Design review of a nanobody against an archaeal InsH domain protein

The chemical problem at this site is to cover hydrophobic and aromatic side chains on neighboring helices while also satisfying the acids, lysines and loop backbone around them. The target is an archaeal transposase InsH N-terminal domain-containing protein, possibly just one domain of it, and the binder is a 118-residue nanobody. Every structure and binding effect described here is computed, not measured.

Target sequence: MALKEDRIGQTWLVPQRLIDFIPGNHICYFVANLVEELDFREIDQKYMHTPGEAAYSRRMLLRIVIMASIDGIFSSRRIARLAEENLVYMYLSGMDKPDFRTINRFKIECGDQIEEAFKMTVKIARKWKL

Starting nanobody: EVQLVESGGGLVQAGGSLRLSCAASGSTLSIYIMRWYRQAPGKQRELVASIIGDEYIFYVDSVKGRFTISRDNAENTLYLQMNSLKPEDTAVYYCWDFKLGLRGIGYWGQGTQVTVSS

The two are predicted to dock like this:
Amino acid sequence: MALKEDRIGQTWLVPQRLIDFIPGNHICYFVANLVEELDFREIDQKYMHTPGEAAYSRRMLLRIVIMASIDGIFSSRRIARLAEENLVYMYLSGMDKPDFRTINRFKIECGDQIEEAFKMTVKIARKWKL
Amino acid sequence: EVQLVESGGGLVQAGGSLRLSCAASGSTLSIYIMRWYRQAPGKQRELVASIIGDEYIFYVDSVKGRFTISRDNAENTLYLQMNSLKPEDTAVYYCWDFKLGLRGIGYWGQGTQVTVSS
């Protein structure tokens, strides 16, 4: 049996897109498209950010929280780490790195809409075998 | 290659109605997400209506109560019923069909012109 060559540390000479490493049928693409449908006017009015804090897209925060819920991950600290280290979460966050306090605040302020979006996502995924 | 073809556009007086259709050639329409967009001259393309699965329907506020999106899976056709048309509805209307295996990029139709005269 021949062993594969170990190429850890190989330098890439051509820029790559994140989506080049994510399977084309990954459910994250459905999550991204679903979140585009949502009306964020109520969320925009309720979402308050602290002076001096970076303002992150509410759509971005919703994408990573929904994806985490699909993955069974509910800790905001784990979600923040995924946005730093995981290709799928890096894609859904647009390479932004929200900290766990930002994610927690978003979950508190938008809890009802998160719950509705998650239920809709799960229902559609089960019915249409995504 | 899949091609989406819109039909049903035309010239209509304000207050009138049109029914747009969208069909695919060479493949079936997606059952996941389908949308209607429109683009008026000099403006950005905007979402008009979306149908997700067979029961989740979204409309932008400007068409709510006047437009109805629907799908006939047996005929593999997406519809947009447009009632109480206004001059502001004048645009090229595009069908869009979600494709998961294409990283959610989807397919666009060629568009159909809707012109509403005052």
């Amino acid at each position: 049996m021949a062993l594969k060559e170990d190429r850890i540390g190989q330098t890439w000479l051509v820029p790559q897109r994140l989506i080049d490493f994510i399977p084309g049928n990954h459910i994250c693409y459905f999550v991204a498209n679903l979140v585009e449908e949502l009306d964020f006017r109520e969320i925009d009015q309720k979402y308050m950010h602290t002076p001096g804090e970076a303002a992150y897209s509410r759509r971005m925060l919703l994408r990573i929280v929904i994806m985490a819920s699909i993955d069974g991950i509910f800790s905001s600290r784990r979600i923040a780490r995924l946005a730093e280290e995981n290709l799928v979460y890096m894609y859904l966050s647009g390479m932004d790195k929200p900290d766990f306090r930002t994610i927690n605040r978003f979950k508190i302020e938008c809890g009802d809409q998160i719950e509705e979006a998650f239920k809709m996502t799960v229902k559609i995924a089960r019915k249409w075998k995504l | 290659e899949v091609q989406l073809v819109e039909s049903g556009g035309g010239l209509v007086q304000a207050g009138g109605s049109l029914r747009l259709s969208c069909a695919a050639s060479g493949s079936t329409l997606s059952i996941y997400i389908m949308r209607w967009y429109r683009q008026a001259p000099g403006k950005q393309r905007e979402l008009v209506a979306s149908i997700i699965g067979d029961e989740y329907i979204f409309y932008v506020d400007s068409v709510k109560g006047r437009f109805t999106i629907s799908r006939d899976n047996a005929e593999n056709t997406l519809y947009l019923q447009m009632n109480s048309l206004k001059p502001e509805d004048t645009a090229v209307y595009y069908c869009w069909d979600f494709k998961l295996g294409l990283r959610g990029i989807g397919y666009w139709g060629q568009g159909t012109q809707v012109t509403v005269s005052s």

Numbering runs sequentially along each chain and follows no antibody scheme. In the starting model, the binder's CDR1 spans target Phe30, Asn33, Glu37 and Trp128. CDR2 lies along the target helix carrying Met120, Lys123, Ile124 and Lys127, while CDR3 reaches the loop around target Gly24. Each variant is built on and compared with the parent, the best design up to that point. Replacements are always in the binder, and the residues they contact are the target's.

The first variant combines G53N in CDR2 with G101T in CDR3. Gly53 only grazes Trp128, and Gly101 brushes Gly24 and Asn25. The binder bearing both is predicted to engage the target less tightly than the parent does. No reliable pose emerges, so contacts cannot explain the loss or assign it to either replacement.

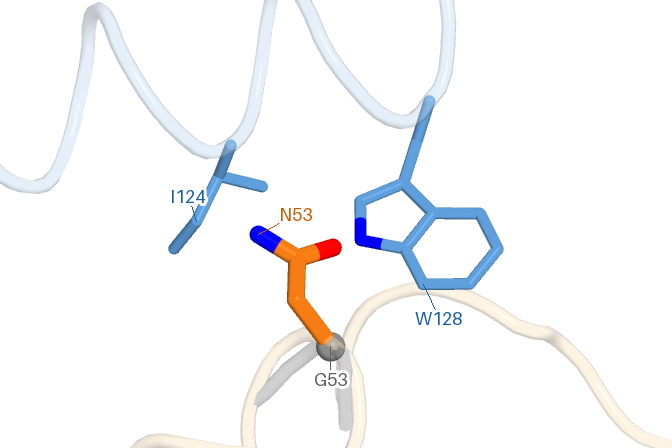
G53N laid onto the parent's pose near target Ile124 and Trp128, with the old side chain gray, the new one orange and target residues blue. Only one of the repeated predictions is pictured each time, with dashes for its possible hydrogen bonds; the discussion ignores those that don't recur across predictions.

Y32I in CDR1 comes with S50R in CDR2. Tyr32 rests on Trp128 and Leu130, and Ser50 hydrogen-bonds to Glu37. For this pair, predicted binding stays about where it was, and the parent is kept. Ile32 packs on Phe30 and Leu130, and Arg50 forms a salt bridge with Glu37, but binder Arg35 loses its bond to the backbone of target Asn33. Gains and losses may cancel.

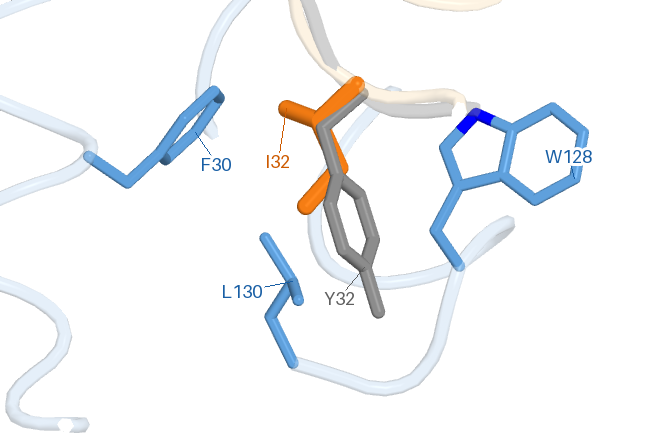
Y32I with target Phe30, Trp128 and Leu130.

G53L puts a branched hydrocarbon in place of the glycine that skims Trp128. Due to this replacement, the modelled interaction is reinforced, and the variant becomes the parent. Leu53 packs on Ile124, which binder Ile52 gives up, and binder Leu100 now reaches Trp128. Leucine probably covers a hydrophobic patch that glycine, having no side chain, cannot.

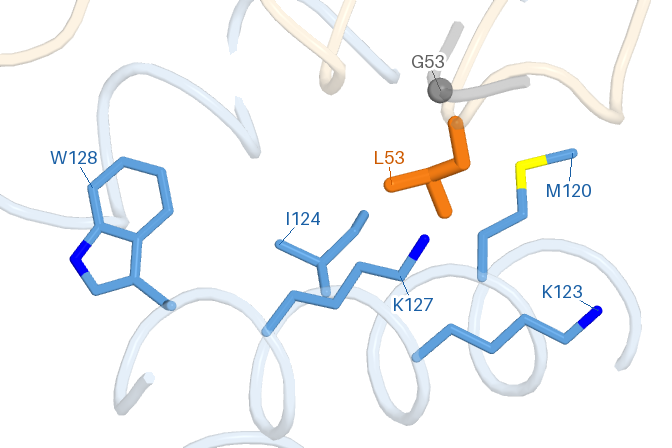
G53L with target Met120, Lys123, Ile124, Lys127 and Trp128.

S50H is paired with R103L. Ser50 bonds to Glu37, while Arg103 in CDR3 hydrogen-bonds to the backbone of Ile19, Ile22 and Gly24 and lies against Tyr29. Were the binder to take on both, the expected result would be a large loss of binding. The complex cannot be modelled with confidence. Leucine lacks arginine's side-chain hydrogen-bond donors, a plausible cost, though the histidine may also contribute.

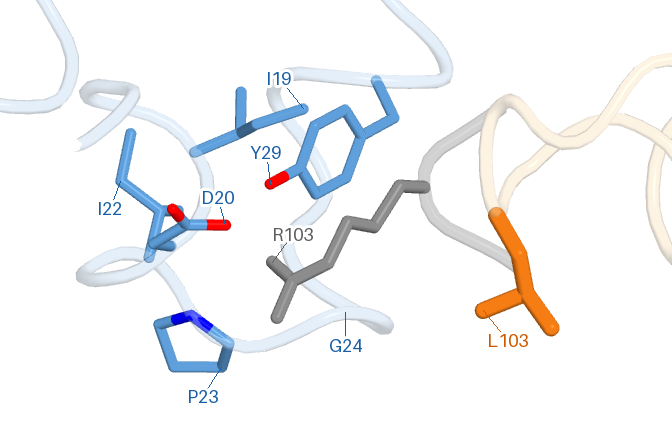
R103L laid onto the parent's pose near target Ile19, Ile22, Gly24 and Tyr29.

G104N adds a side chain to a CDR3 glycine whose backbone hydrogen-bonds to Asn33. This binder is predicted to engage the target far less tightly than the parent does. It finds no dependable pose, which suggests that the position has little room or needs a backbone shape that favors glycine.

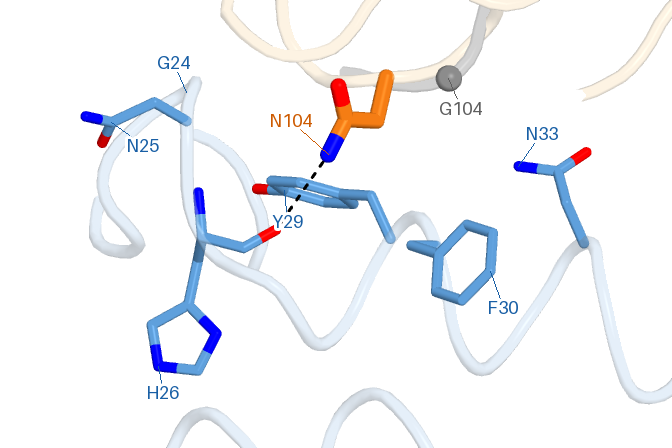
G104N with target Tyr29, Phe30 and Asn33.

R35Q replaces a CDR1 arginine that bonds to both the side chain and backbone of Asn33 and forms a salt bridge with Glu37. Here, computed binding goes down sharply. The placement of the binder becomes uncertain. Glutamine is shorter and neutral, so it presumably cannot serve the amide and the acid together.

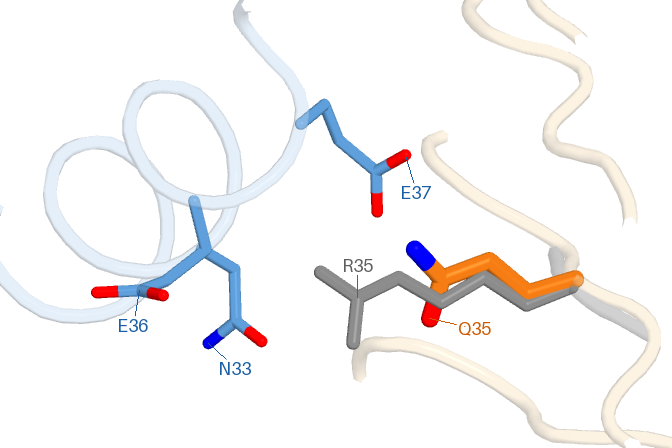
R35Q laid onto the parent's pose near target Asn33, Glu36 and Glu37.

L53K and Y56L both alter CDR2. Leu53 sits on Ile124, and Tyr56 packs on Met120 and Lys123, hydrogen-bonding to the latter. Due to the pair, the predicted interaction is severely undermined. No trustworthy arrangement results. A lysine near target Lys123 and Lys127 could be repelled, and leucine lacks the tyrosine's ring and hydroxyl, but these effects cannot be separated.

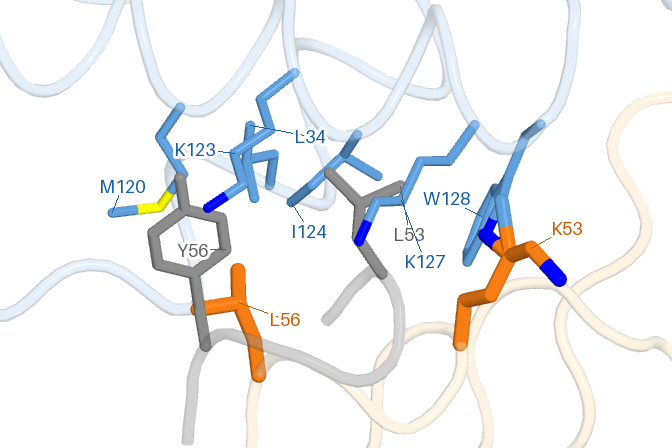
L53K and Y56L with target Met120, Lys123, Ile124 and Lys127.

I33F enlarges a CDR1 residue that packs on Phe30 and Asn33. Were the binder to take it on, the result would be a predicted improvement in binding, so this variant is the new parent. Phe33 keeps both contacts and extends to Glu37, while binder Ser30 gains a hydrogen bond to Trp128. The broad ring likely fills the space against this helix more fully than isoleucine does.

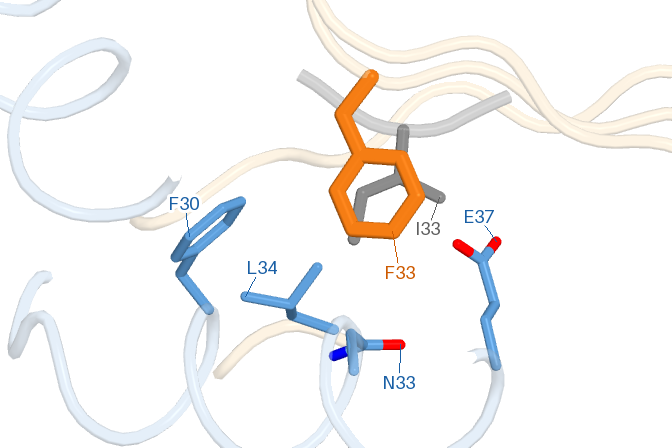
I33F with target Phe30, Asn33, Leu34 and Glu37.

F58Y in CDR2 accompanies R103G. Phe58 now leans on Arg41, and Arg103 holds the backbone of Ile19, Ile22 and Gly24. The binder bearing these is computed to engage the target less tightly than the parent does. Tyr58 hardly reaches Glu37. Gly103 keeps the backbone bond to Gly24, and binder Gly101 adds its own, but the arginine's side-chain contacts vanish. That may be the cost, although neither replacement is isolated.

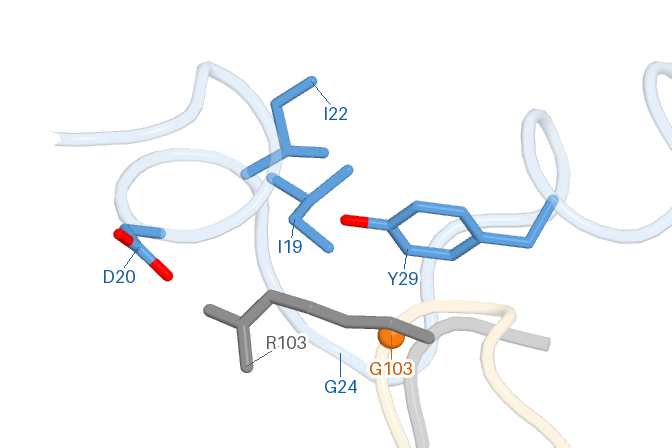
R103G with target Ile19, Ile22, Gly24 and Tyr29.

R35K and R103I exchange the arginine that bridges Asn33 and Glu37 and the one that grips the backbone at Ile19 and Ile22. With both, predicted binding falls steeply. The model settles on no clear pose. Lysine keeps the charge but lacks arginine's flat array of donors, and isoleucine's side chain has none, so either could be responsible.

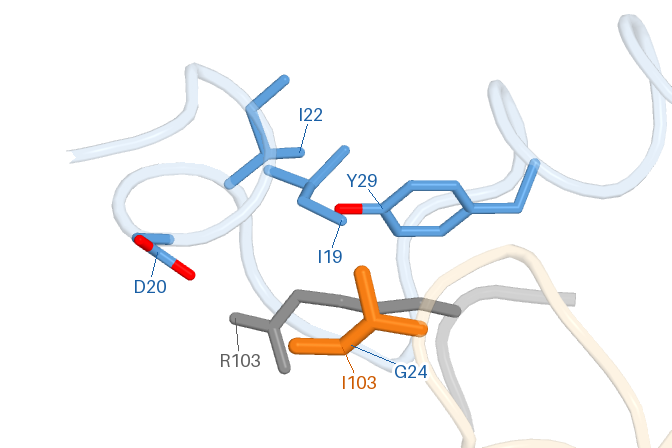
R103I with target Ile19, Ile22, Gly24 and Tyr29.

F33I is combined with G104L. Phe33 covers Phe30, Asn33 and Glu37, and the Gly104 backbone bonds to Asn33. Due to these replacements, the modelled interaction is greatly weakened. No convincing complex forms. Earlier designs hold a pose with Ile33, so suspicion falls mainly on Leu104, in keeping with G104N.

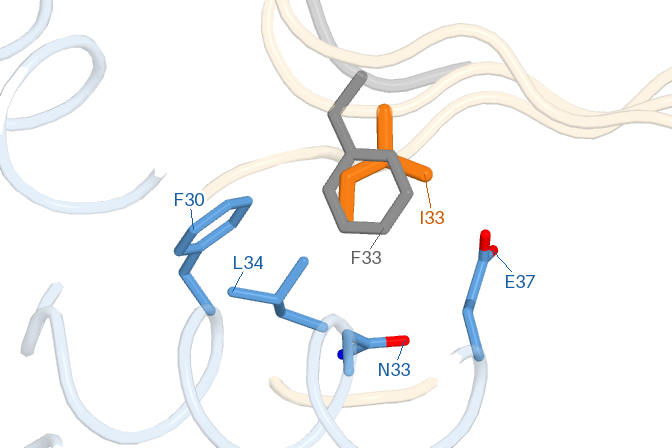
F33I with target Phe30, Asn33, Leu34 and Glu37.

I57M and F58L change adjacent CDR2 residues. Ile57 has no steady partner on the target, and Phe58 rests on Arg41. Were the binder to adopt both, a large loss of binding would be expected. Met57 also stays clear, Leu58 packs on Glu37, and the contacts of binder Ser30 with Trp128 and binder Leu100 with Asn25 disappear. These modest shifts do not readily explain so large a loss.

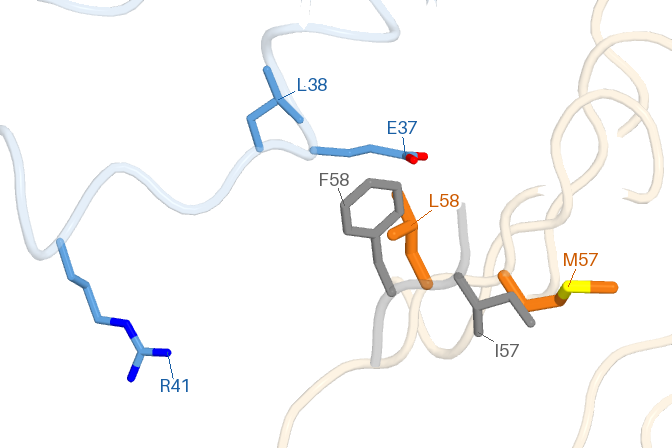
F58L and I57M with target Glu37, Leu38 and Arg41.

L53E and I57E put acids into CDR2. Leu53 by now packs on Lys123, Ile124 and Lys127, whereas Ile57 makes no lasting contact. This binder is predicted to engage the target much less tightly than the parent does. The loss comes although Glu53 forms a salt bridge with Lys127 and a hydrogen bond to Trp128. Holding a charge against Ile124 may cost more than those bonds repay, and Glu57, though still out of contact, may share the blame.

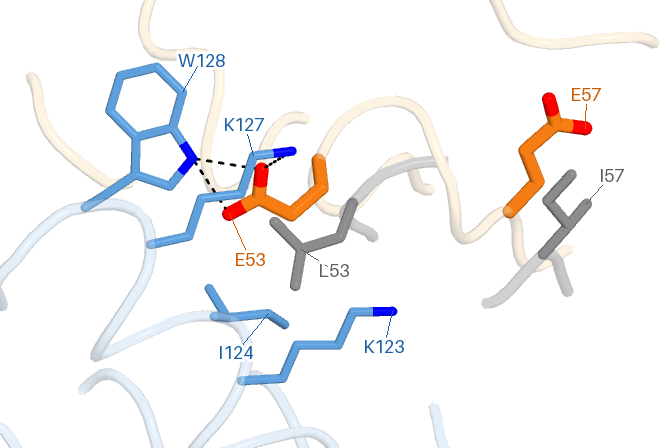
L53E and I57E with target Lys123, Ile124, Lys127 and Trp128.

I52F places a ring where a CDR2 isoleucine touches Met120. For this replacement, computed binding drops a long way. Phe52 reaches Leu34 and Glu37 as well as Met120, while binder Ser30 loses its bond to Trp128. The ring may be too bulky and nudge the binder out of position, so more contact need not mean a better fit.

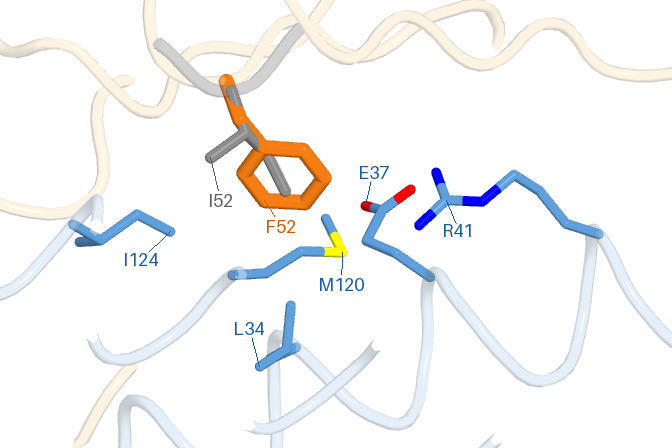
I52F with target Leu34, Glu37, Met120 and Ile124.

Y32D comes with L102G in CDR3. Tyr32 now lies against Ile124, Lys127 and Trp128, and Leu102 scarcely meets Gly24. Due to the pair, the predicted interaction is strengthened, and both pass into the parent. Asp32 forms a salt bridge with Lys127 and a hydrogen bond to Trp128, while binder Gly101 and Gly102 both bond to the Gly24 backbone. The acid suits its partners, and glycine may let the loop settle closer, but neither can be credited alone.

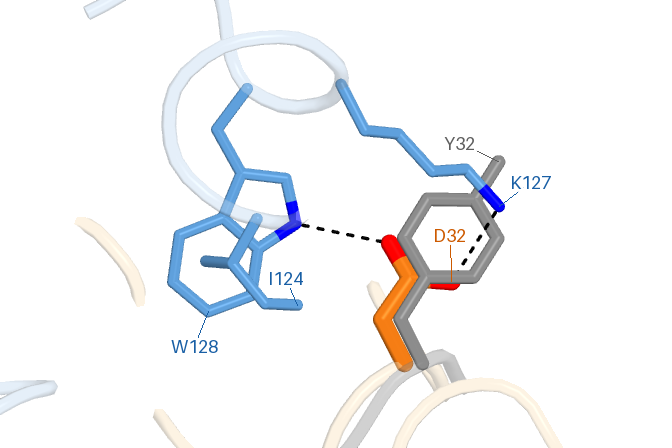
Y32D with target Ile124, Lys127 and Trp128.

F33N swaps the ring lying on Phe30 and Asn33 for a small amide. Were the binder to take it on, predicted binding would suffer heavily. No credible pose remains. With phenylalanine preferred to isoleucine, and asparagine faring badly, this position appears to need hydrophobic bulk.

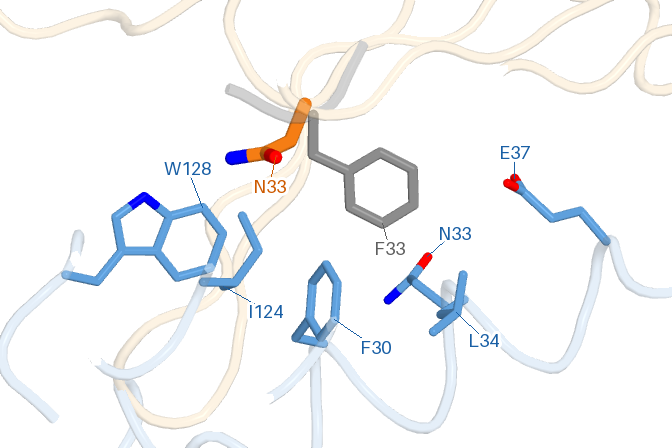
F33N laid onto the parent's pose near target Phe30, Asn33 and Leu34.

S30D alters a CDR1 serine that now has only glancing contact with Trp128. The binder bearing it is expected to engage the target about as tightly as the parent does, and the parent stands. Asp30 hydrogen-bonds to Trp128, but that bond may only repay the water the acid gives up.

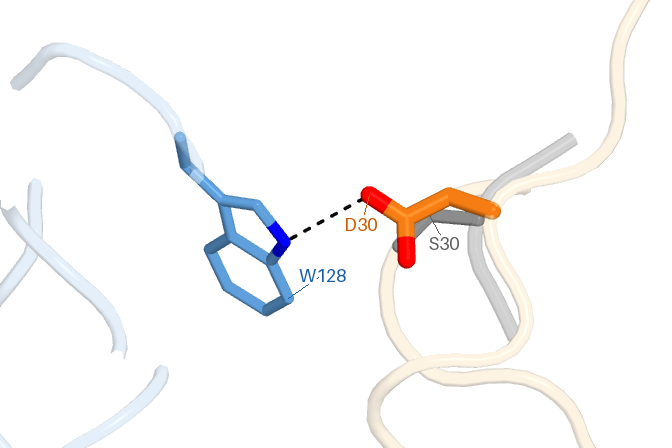
S30D with target Trp128.

L53Y enlarges the leucine packed on Lys123 and Ile124. In this case, modelled binding goes down. Tyr53 keeps the same partners, but binder Ile52 loses Met120. The larger ring perhaps displaces its neighbor without gaining anything itself.

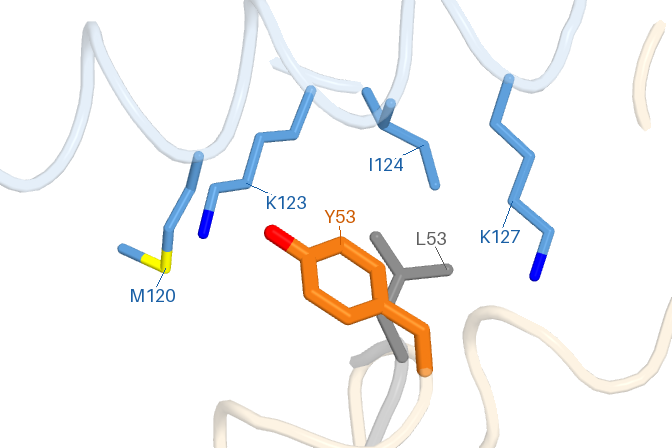
L53Y with target Met120, Lys123, Ile124 and Lys127.

The best design overall carries Y32D, I33F, G53L and L102G. It is predicted to bind far better than the starting nanobody, with moderate confidence in the modelled interface.

Final nanobody: EVQLVESGGGLVQAGGSLRLSCAASGSTLSIDFMRWYRQAPGKQRELVASIILDEYIFYVDSVKGRFTISRDNAENTLYLQMNSLKPEDTAVYYCWDFKLGGRGIGYWGQGTQVTVSS

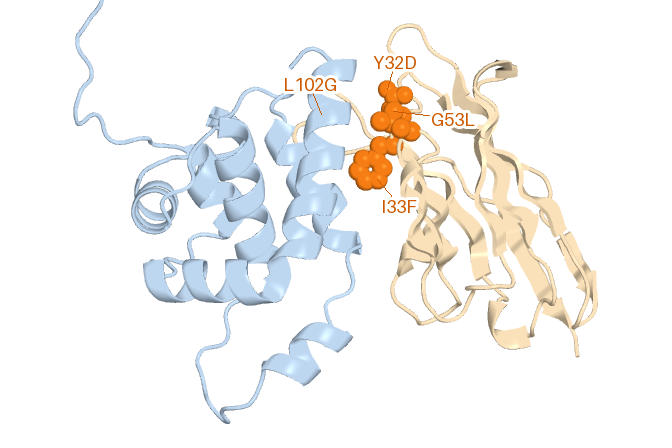
The final complex, with the target pale blue, the binder pale orange and the side chains that differ from the start as orange spheres.

The predictions favor a binder with a fitted hydrophobic center: phenylalanine at 33 against target Phe30 and Asn33, and isoleucine at 52 and leucine at 53 against target Met120 and Ile124. Binder Phe98 and Leu100 add packing on target Trp128, though neither is varied. Around that center, the predictions favor Arg35 for target Asn33 and Glu37, and Gly104 for close backbone approach to target Asn33. Evidence from paired replacements also supports Arg103 and Gly102 against the target backbone from Ile19 to Gly24, Asp32 facing target Lys127 and Trp128, and keeping Phe58. The models argue against rings at 52 or 53, a small polar residue at 33, a neutral amide at 35, any added bulk at 104 and, less certainly, a charge at 53. A new salt bridge or hydrogen bond is not by itself a sign of better predicted binding.